# Designing a minibinder against RimM

The target is the ribosome maturation factor RimM from an unclassified member of the Bacteroidota. The binding site lies toward its C-terminal end and takes in several strands, the loops beside them and a short helix.

Target sequence: MGNFDNYFFLGKVIKPHGYHGRLSVFLDTDDPDAYLATPIIYIDFDGALVPYFVKNINLMNNKAVVTFKDVDTPEQSEKLLKRDMYLPLDELPVLTGNQFYFHEIIGMKIVDKQFGFIGEITEVLHYSKQAIIQTFHKEKEVLIPISNEIILEVDRENNTIQVELPDGLLAVYLDE

Starting binder, 71 residues long: GLTRDGDTVTLRAPVDVDGRDVPVTFTASLRDNESQLRRQAEMLLYFYNVGQLLRLAELRKEFLRFVRENQ

The predicted pose of the binder on its target:
């Protein structure tokens, strides 16, 4: 996975599809329909993102097929094979309610129902199927699991996440 | 109990899970901050998932005291 500020990994070009330069691609998303109207996909050429104008994206049961402007033959498509695709972060669908992207919540204030203000989110740590919020309360690191039982409300207007921390969690980090 | 081998500190303690004593090992490096964060996060998730965060708080307090006394 490349390191491109302000872009997210969309997927990978897999193989040619047909004889007219279309490409079978992998889309790394739970909601591929959100990207069907994207006008430009950025492709990684050895650390440099190159824009390609999208003519069409068709979803099939087990794959997506992309047609790029000026890529009309399998030979013209060959340089794109096996390359990673990216989109700008502002192309992500806007989530509402208590659904959020992990990058979206960095910098938000965490407020516990009983304790009150804990700190600002500095990072989200990913461990397989579980994620953890990193924050600091008066310079002490506090790690908070992300779960439906803990996250009560995402208040985007006030840049605040309301939580109800399980008993003992703050004691792990703040009791000395 | 608590042991030290070079820059590595190990805490071994029983944790009660559904009436059974499950041995848990907590390991930290006195030198390496990044691998410690992953291990701390894994430990947090384990104790959160088994409902034993108060026990984790006790163990971490003992661990940190040990580290301070051995620096």
């Amino acid at each position: 996975m490349g390191n491109f500020d302000n872009y997210f990994f969309l997927g990978k070009v897999i193989k040619p599809h047909g004889y007219h330069g279309r490409l079978s691609v992998f889309l790394d998303t739970d909601d591929p329909d959100a990207y069907l109207a994207t006008p430009i996909i950025y492709i990684d050429f050895d650390g440099a993102l190159v824009p390609y104008f999208v003519k069409n994206i068709n979803l099939m049961n087990n794959k997506a097929v992309v047609t790029f402007k000026d890529v009309d033959t399998p030979e013209q498509s060959e340089k794109l094979l096996k390359r990673d695709m990216y989109l700008p972060l502002d192309e992500l669908p806007v989530l509402t309610g208590n659904q959020f992207y992990f990058h979206e919540i960095i910098g938000m204030k965490i407020v516990d129902k009983q304790f009150g203000f804990i700190g600002e989110i500095t990072e989200v740590l990913h461990y397989s199927k579980q994620a953890i919020i990193q924050t600091f309360h008066k310079e002490k690191e506090v790690l908070i699991p992300i779960s439906n039982e803990i996250i009560l409300e995402v208040d985007r207007e006030n840049n605040t996440i309301q939580v109800e921390l399980p008993d003992g969690l703050l004691a792990v980090y703040l009791d000395e | 109990g608590l042991t030290r081998d070079g820059d590595t500190v190990t805490l071994r303690a029983p944790v009660d899970v559904d009436g059974r004593d499950v041995p848990v090992t907590f390991t930290a490096s006195l030198r390496d901050n990044e691998s410690q964060l992953r291990r701390q996060a894994e430990m947090l998730l384990y104790f959160y998932n088994v409902g034993q965060l108060l026990r984790l708080a006790e163990l971490r307090k003992e661990f940190l005291r040990f580290v301070r006394e051995n620096q």

Every structure here is computed rather than measured, and each mutation's effect is inferred from how a prediction rates the interface.

The binder meets RimM with two helices. The first lays Leu37, Ala41, Leu44, Leu45, Tyr48 and Asn49 across the target's strands and loops. The second brings Leu53, Leu54, Leu56, Ala57, Arg60 and Lys61 against the target's final stretch, from Pro166 to Glu176. Each variant carries one mutation in the binder and is compared with the parent, meaning the best design so far.

1. The first variant has asparagine in place of Leu37, a first-helix residue that rests on the target's Leu125 and Leu143. The mutation is predicted to weaken binding, and the starting design remains the parent. No reliable pose emerges, but a small polar amide is probably a poor partner for two leucines.

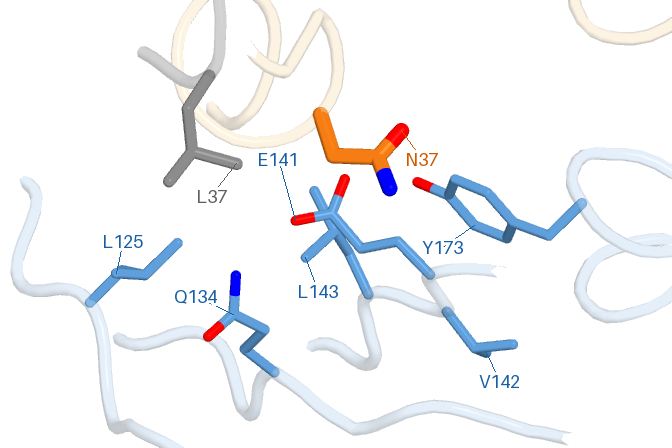
Asparagine (orange) in place of Leu37 (gray), laid onto the parent's pose, with target residues including Leu125 and Leu143 in blue. Only one of the repeated predictions is pictured each time, with dashes for its possible hydrogen bonds; the text goes by what most predictions agree on, which may be fewer bonds.

2. Two turns along the same helix, asparagine goes in place of Leu44, which touches the target's Ile132, Leu143, Pro145 and Tyr173. This variant is predicted to bind worse and is set aside. Its placement is uncertain, though the likely cost is burying an amide in a largely nonpolar patch with few hydrogen-bond partners.

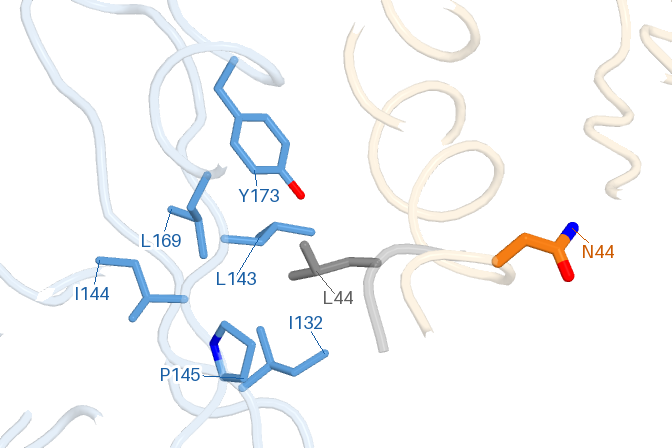
Asparagine in place of Leu44, overlaid on the parent's pose near target Ile132, Leu143, Pro145 and Tyr173.

3. On the second helix, lysine stands in place of Ala57, whose methyl group meets the target's Ala171 and Val172. Binding is predicted to strengthen greatly, and this variant becomes the parent. Lys57 keeps both contacts and adds a salt bridge to the target's Asp175, while binder Leu54 loses touch with target Gly168. Lysine seems to suit the spot because its hydrocarbon stem can lie on the target's helix while its positive tip reaches the carboxylate.

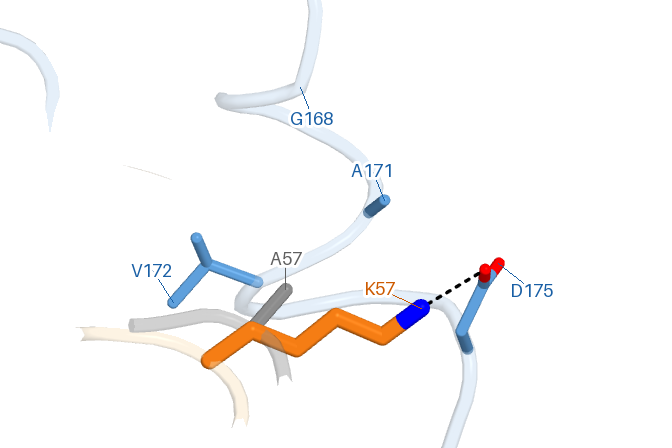
Lysine in place of Ala57, with target Ala171, Val172 and Asp175.

4. Histidine is tried in place of Leu45, which in the new parent lies against the target's Gln130, Ile132 and Pro145. The prediction is for much weaker binding, so leucine stays. The model cannot place this variant with confidence. A flat, polar ring may fit against isoleucine and proline less well than a branched hydrocarbon does.

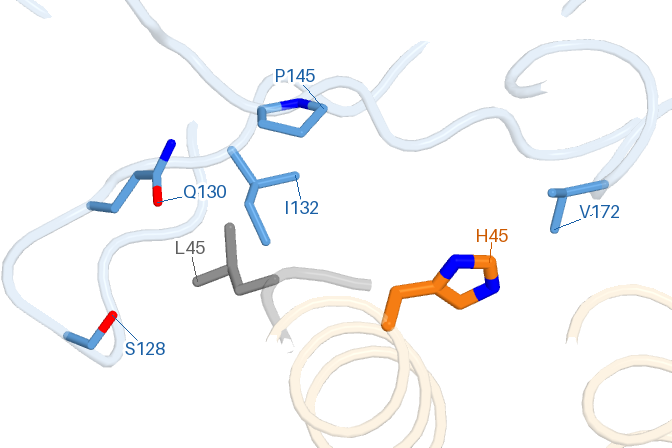
Histidine in place of Leu45, laid onto the parent's pose beside target Gln130, Ile132 and Pro145.

5. Serine in place of Leu45 puts a small side chain at that same contact with target Gln130, Ile132 and Pro145. The variant is predicted to bind far worse and is dropped, with no dependable pose to inspect. Since both a bulky and a small polar residue fare badly, the position probably needs nonpolar surface.

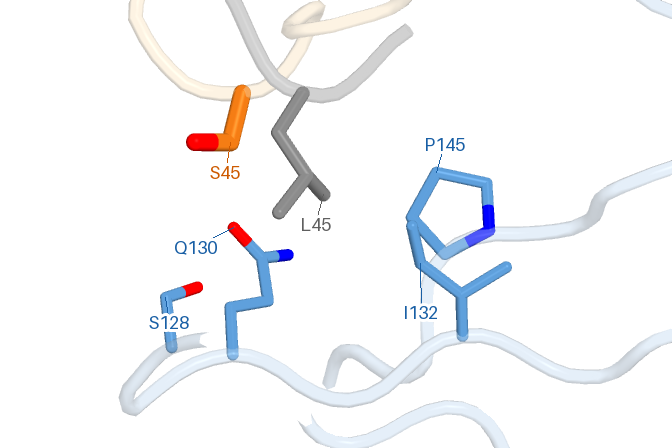
Serine in place of Leu45, overlaid on the parent's pose with target Ser128, Gln130, Ile132 and Pro145.

6. Next comes leucine in place of Tyr48, a first-helix residue that contacts the target's Pro145, Ile150 and Pro166 and hydrogen-bonds to its Ser147. Predicted binding weakens sharply, and tyrosine is retained. The new contacts are uncertain, but leucine lacks both the hydroxyl and the aromatic face that packs well on prolines, and either loss could matter.

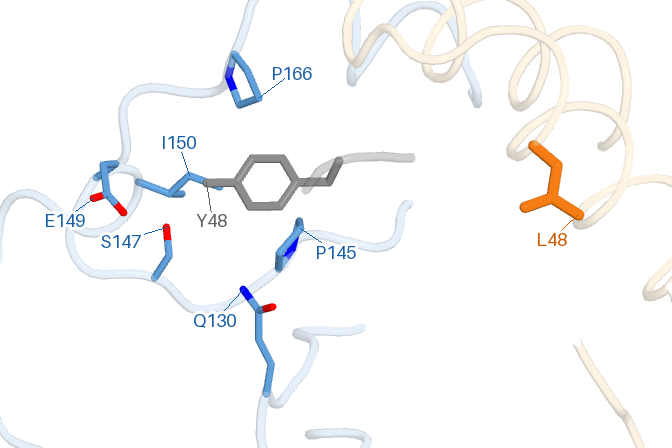
Leucine in place of Tyr48, laid onto the parent's pose among target Pro145, Ser147, Ile150 and Pro166.

7. This variant carries glutamate in place of Lys57, which lies on the target's Ala171 and Val172 and pairs with its Asp175. It is predicted to bind much worse, leaving the parent unchanged. No trustworthy pose results. Reversing the charge presumably turns attraction to Asp175 into repulsion.

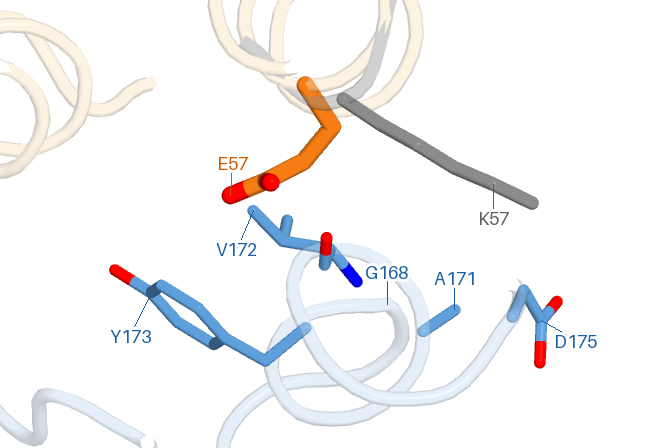
Glutamate in place of Lys57, overlaid on the parent's pose near target Ala171, Val172 and Asp175.

8. Methionine goes in place of Arg39, a first-helix residue with no consistent contact with the target. The mutation is predicted to strengthen binding and is carried forward, so the parent now holds Met39 and Lys57. Methionine makes no lasting contact either, so the contacts do not explain the gain.

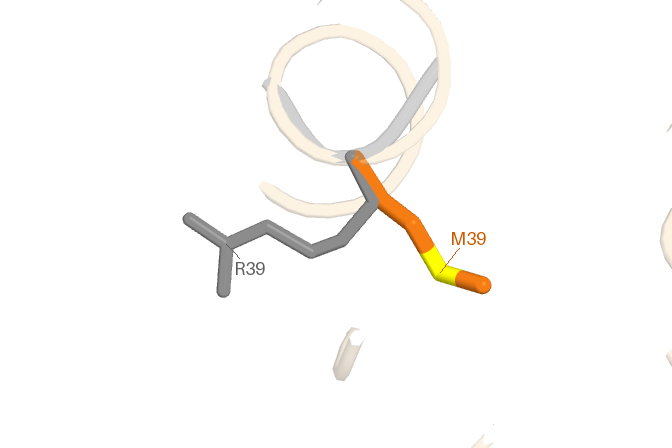
Methionine in place of Arg39, with no target residue near enough to be drawn.

9. Valine is put in place of Ala41, which sits on the first helix against the target's Tyr127. Binding is predicted to be far weaker, and alanine is kept. The pose shifts: Val41 meets target Ile132, and binder Glu42 comes against Tyr127. Binder Glu34 loses the hydrogen bond and packing it has with Tyr127 in the parent, and binder Tyr48 loses its hydrogen bond to target Ser147. The branched side chain appears too bulky to let the helix sit as before.

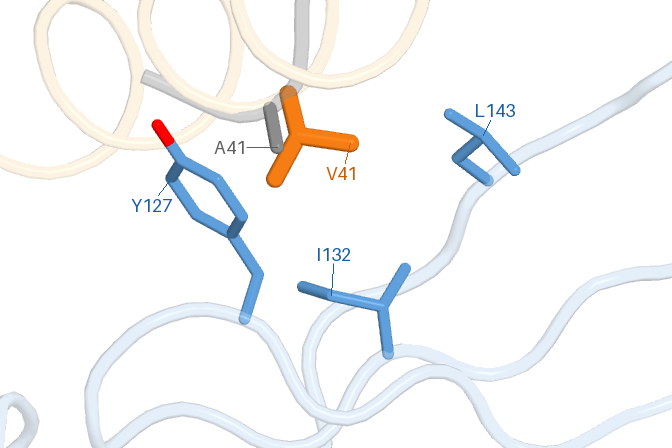
Valine in place of Ala41, with the parent laid onto the new pose beside target Tyr127, Ile132 and Leu143.

10. Here glutamine stands in place of Arg38, another first-helix residue touching the target's Tyr127. Predicted binding is essentially unchanged, and the parent keeps arginine. Gln38 still leans on Tyr127, and binder Leu37 gains a contact with it too. This suggests that a positive charge is not required at position 38.

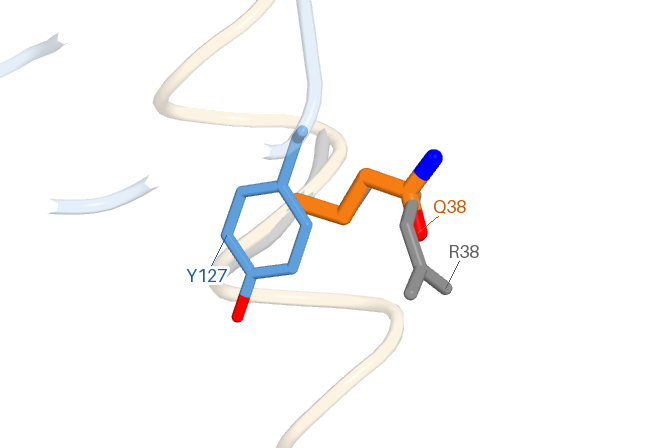
Glutamine in place of Arg38, with the parent laid onto the new pose beside target Tyr127.

11. Serine in place of Leu45 is now tried in the parent carrying Met39, where the leucine still touches target Gln130, Ile132 and Pro145. The variant is predicted to bind far worse and is discarded. Again there is no reliable pose, and Met39 apparently cannot make up for the lost nonpolar packing.

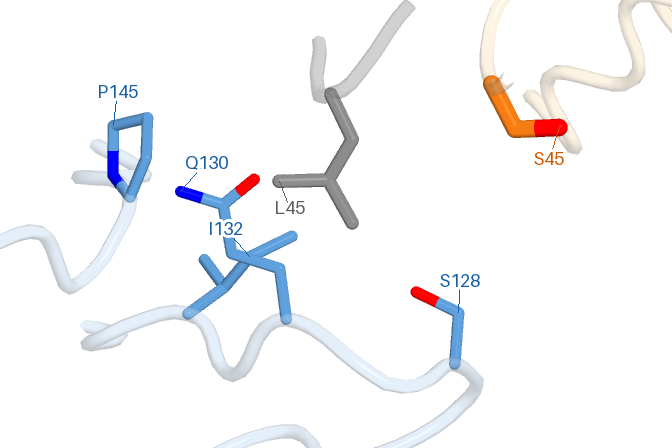
Serine in place of Leu45, laid onto the parent's pose near target Gln130, Ile132 and Pro145.

12. Methionine in place of Ala41 brings a long, flexible side chain to the contact with the target's Tyr127. The mutation is predicted to weaken binding greatly and is not kept. Met41 reaches target Leu125, Tyr127 and Ile132, but binder Glu34 and Arg38 both lose their hold on Tyr127. As with valine, added bulk seems to cost the neighbors more than it gains locally.

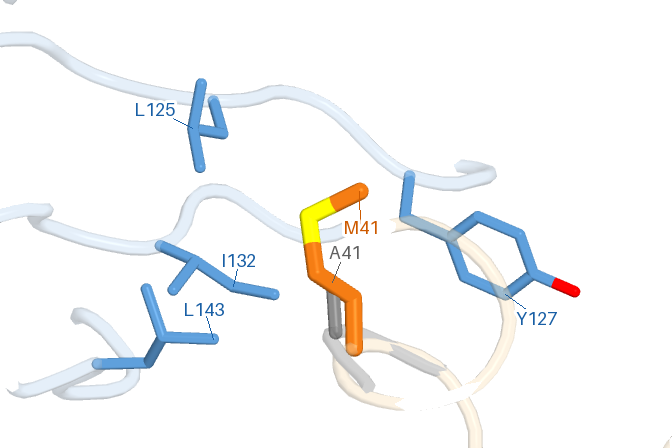
Methionine in place of Ala41, with target Leu125, Tyr127, Ile132 and Leu143.

13. Asparagine goes in place of Arg38, which rests on the target's Tyr127. Much worse binding is predicted, so arginine stays. The pose is too uncertain to read. Asparagine has the same amide as the tolerated glutamine on a chain one carbon shorter, so it may fall short of Tyr127, and it is also less favorable in a helix.

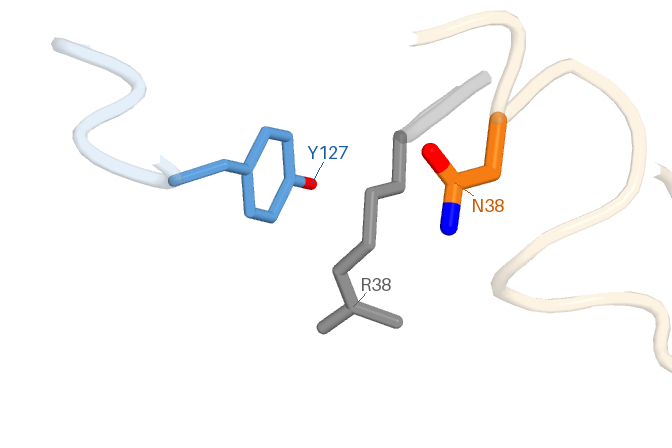
Asparagine in place of Arg38, overlaid on the parent's pose beside target Tyr127.

14. Phenylalanine in place of Tyr48 keeps the ring that meets target Pro145, Ile150 and Pro166 and omits the hydroxyl that bonds to Ser147. The variant is predicted to bind far worse and is set aside. Although its contacts cannot be assigned with confidence, the hydroxyl is the only chemical difference. That points to the Ser147 hydrogen bond, which leucine cannot make either.

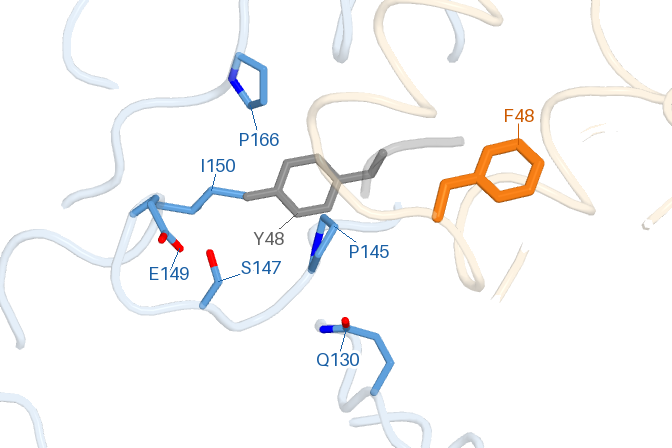
Phenylalanine in place of Tyr48, with target Pro145, Ser147, Ile150 and Pro166.

15. Tyrosine is tried in place of Lys57, the partner of target Ala171, Val172 and Asp175. Predicted binding weakens greatly, and lysine is retained. The model settles on no convincing pose. Tyrosine cannot form the salt bridge, so together with alanine and glutamate it suggests that this position benefits from a positive charge more than from size alone.

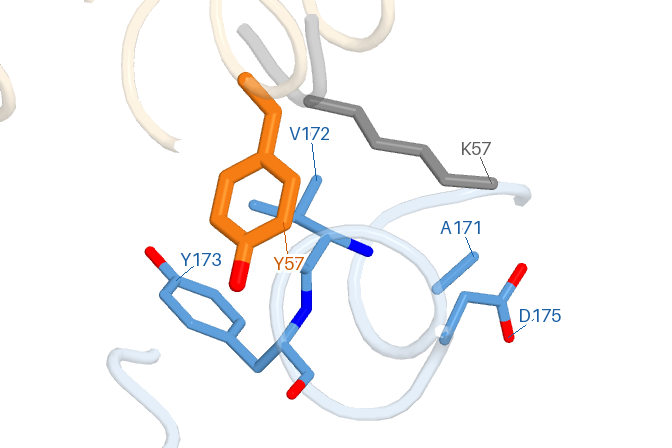
Tyrosine in place of Lys57, laid onto the parent's pose near target Ala171, Val172, Tyr173 and Asp175.

The best design overall is variant 8, with methionine in place of Arg39 and lysine in place of Ala57. It is predicted to bind far better than the starting design, and its interface is modelled with confidence.

Final sequence: GLTRDGDTVTLRAPVDVDGRDVPVTFTASLRDNESQLRMQAEMLLYFYNVGQLLRLKELRKEFLRFVRENQ

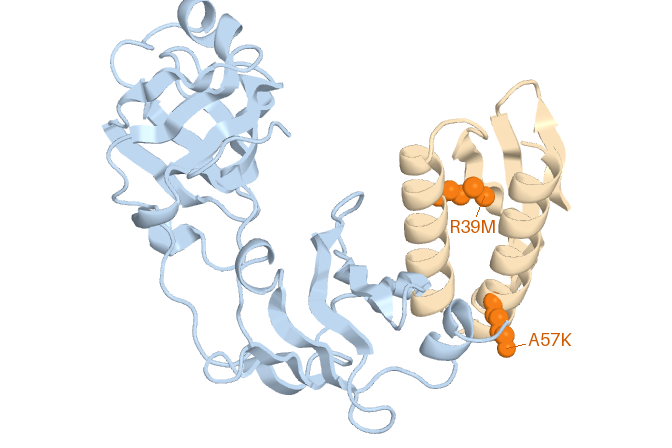
The whole final complex, with the target in pale blue, the binder in pale orange and the changed side chains, Met39 and Lys57, as orange spheres.

Against this face of RimM, the predictions favor a first helix with a nonpolar stripe of leucines at 37, 44 and 45, covering the target's Leu125, Ile132, Leu143 and Pro145. They favor a small alanine at 41 and a tyrosine at 48 whose hydroxyl reaches target Ser147. Position 38 accepts arginine or glutamine, either long enough to touch target Tyr127. Methionine is preferred to arginine at 39, for reasons the contacts do not reveal.

On the second helix, the predictions favor lysine at 57, paired with target Asp175. Binder Leu53 and Leu56 add packing, while Glu34, Asn49 and Arg60 hydrogen-bond to the target's Tyr127, Gln130 and Val172 backbone respectively, though no variant tests these positions.

The changes to avoid, by these predictions, are polar residues in the leucine stripe, extra bulk at 41, asparagine at 38, loss of the hydroxyl at 48, and an acidic or aromatic replacement for Lys57.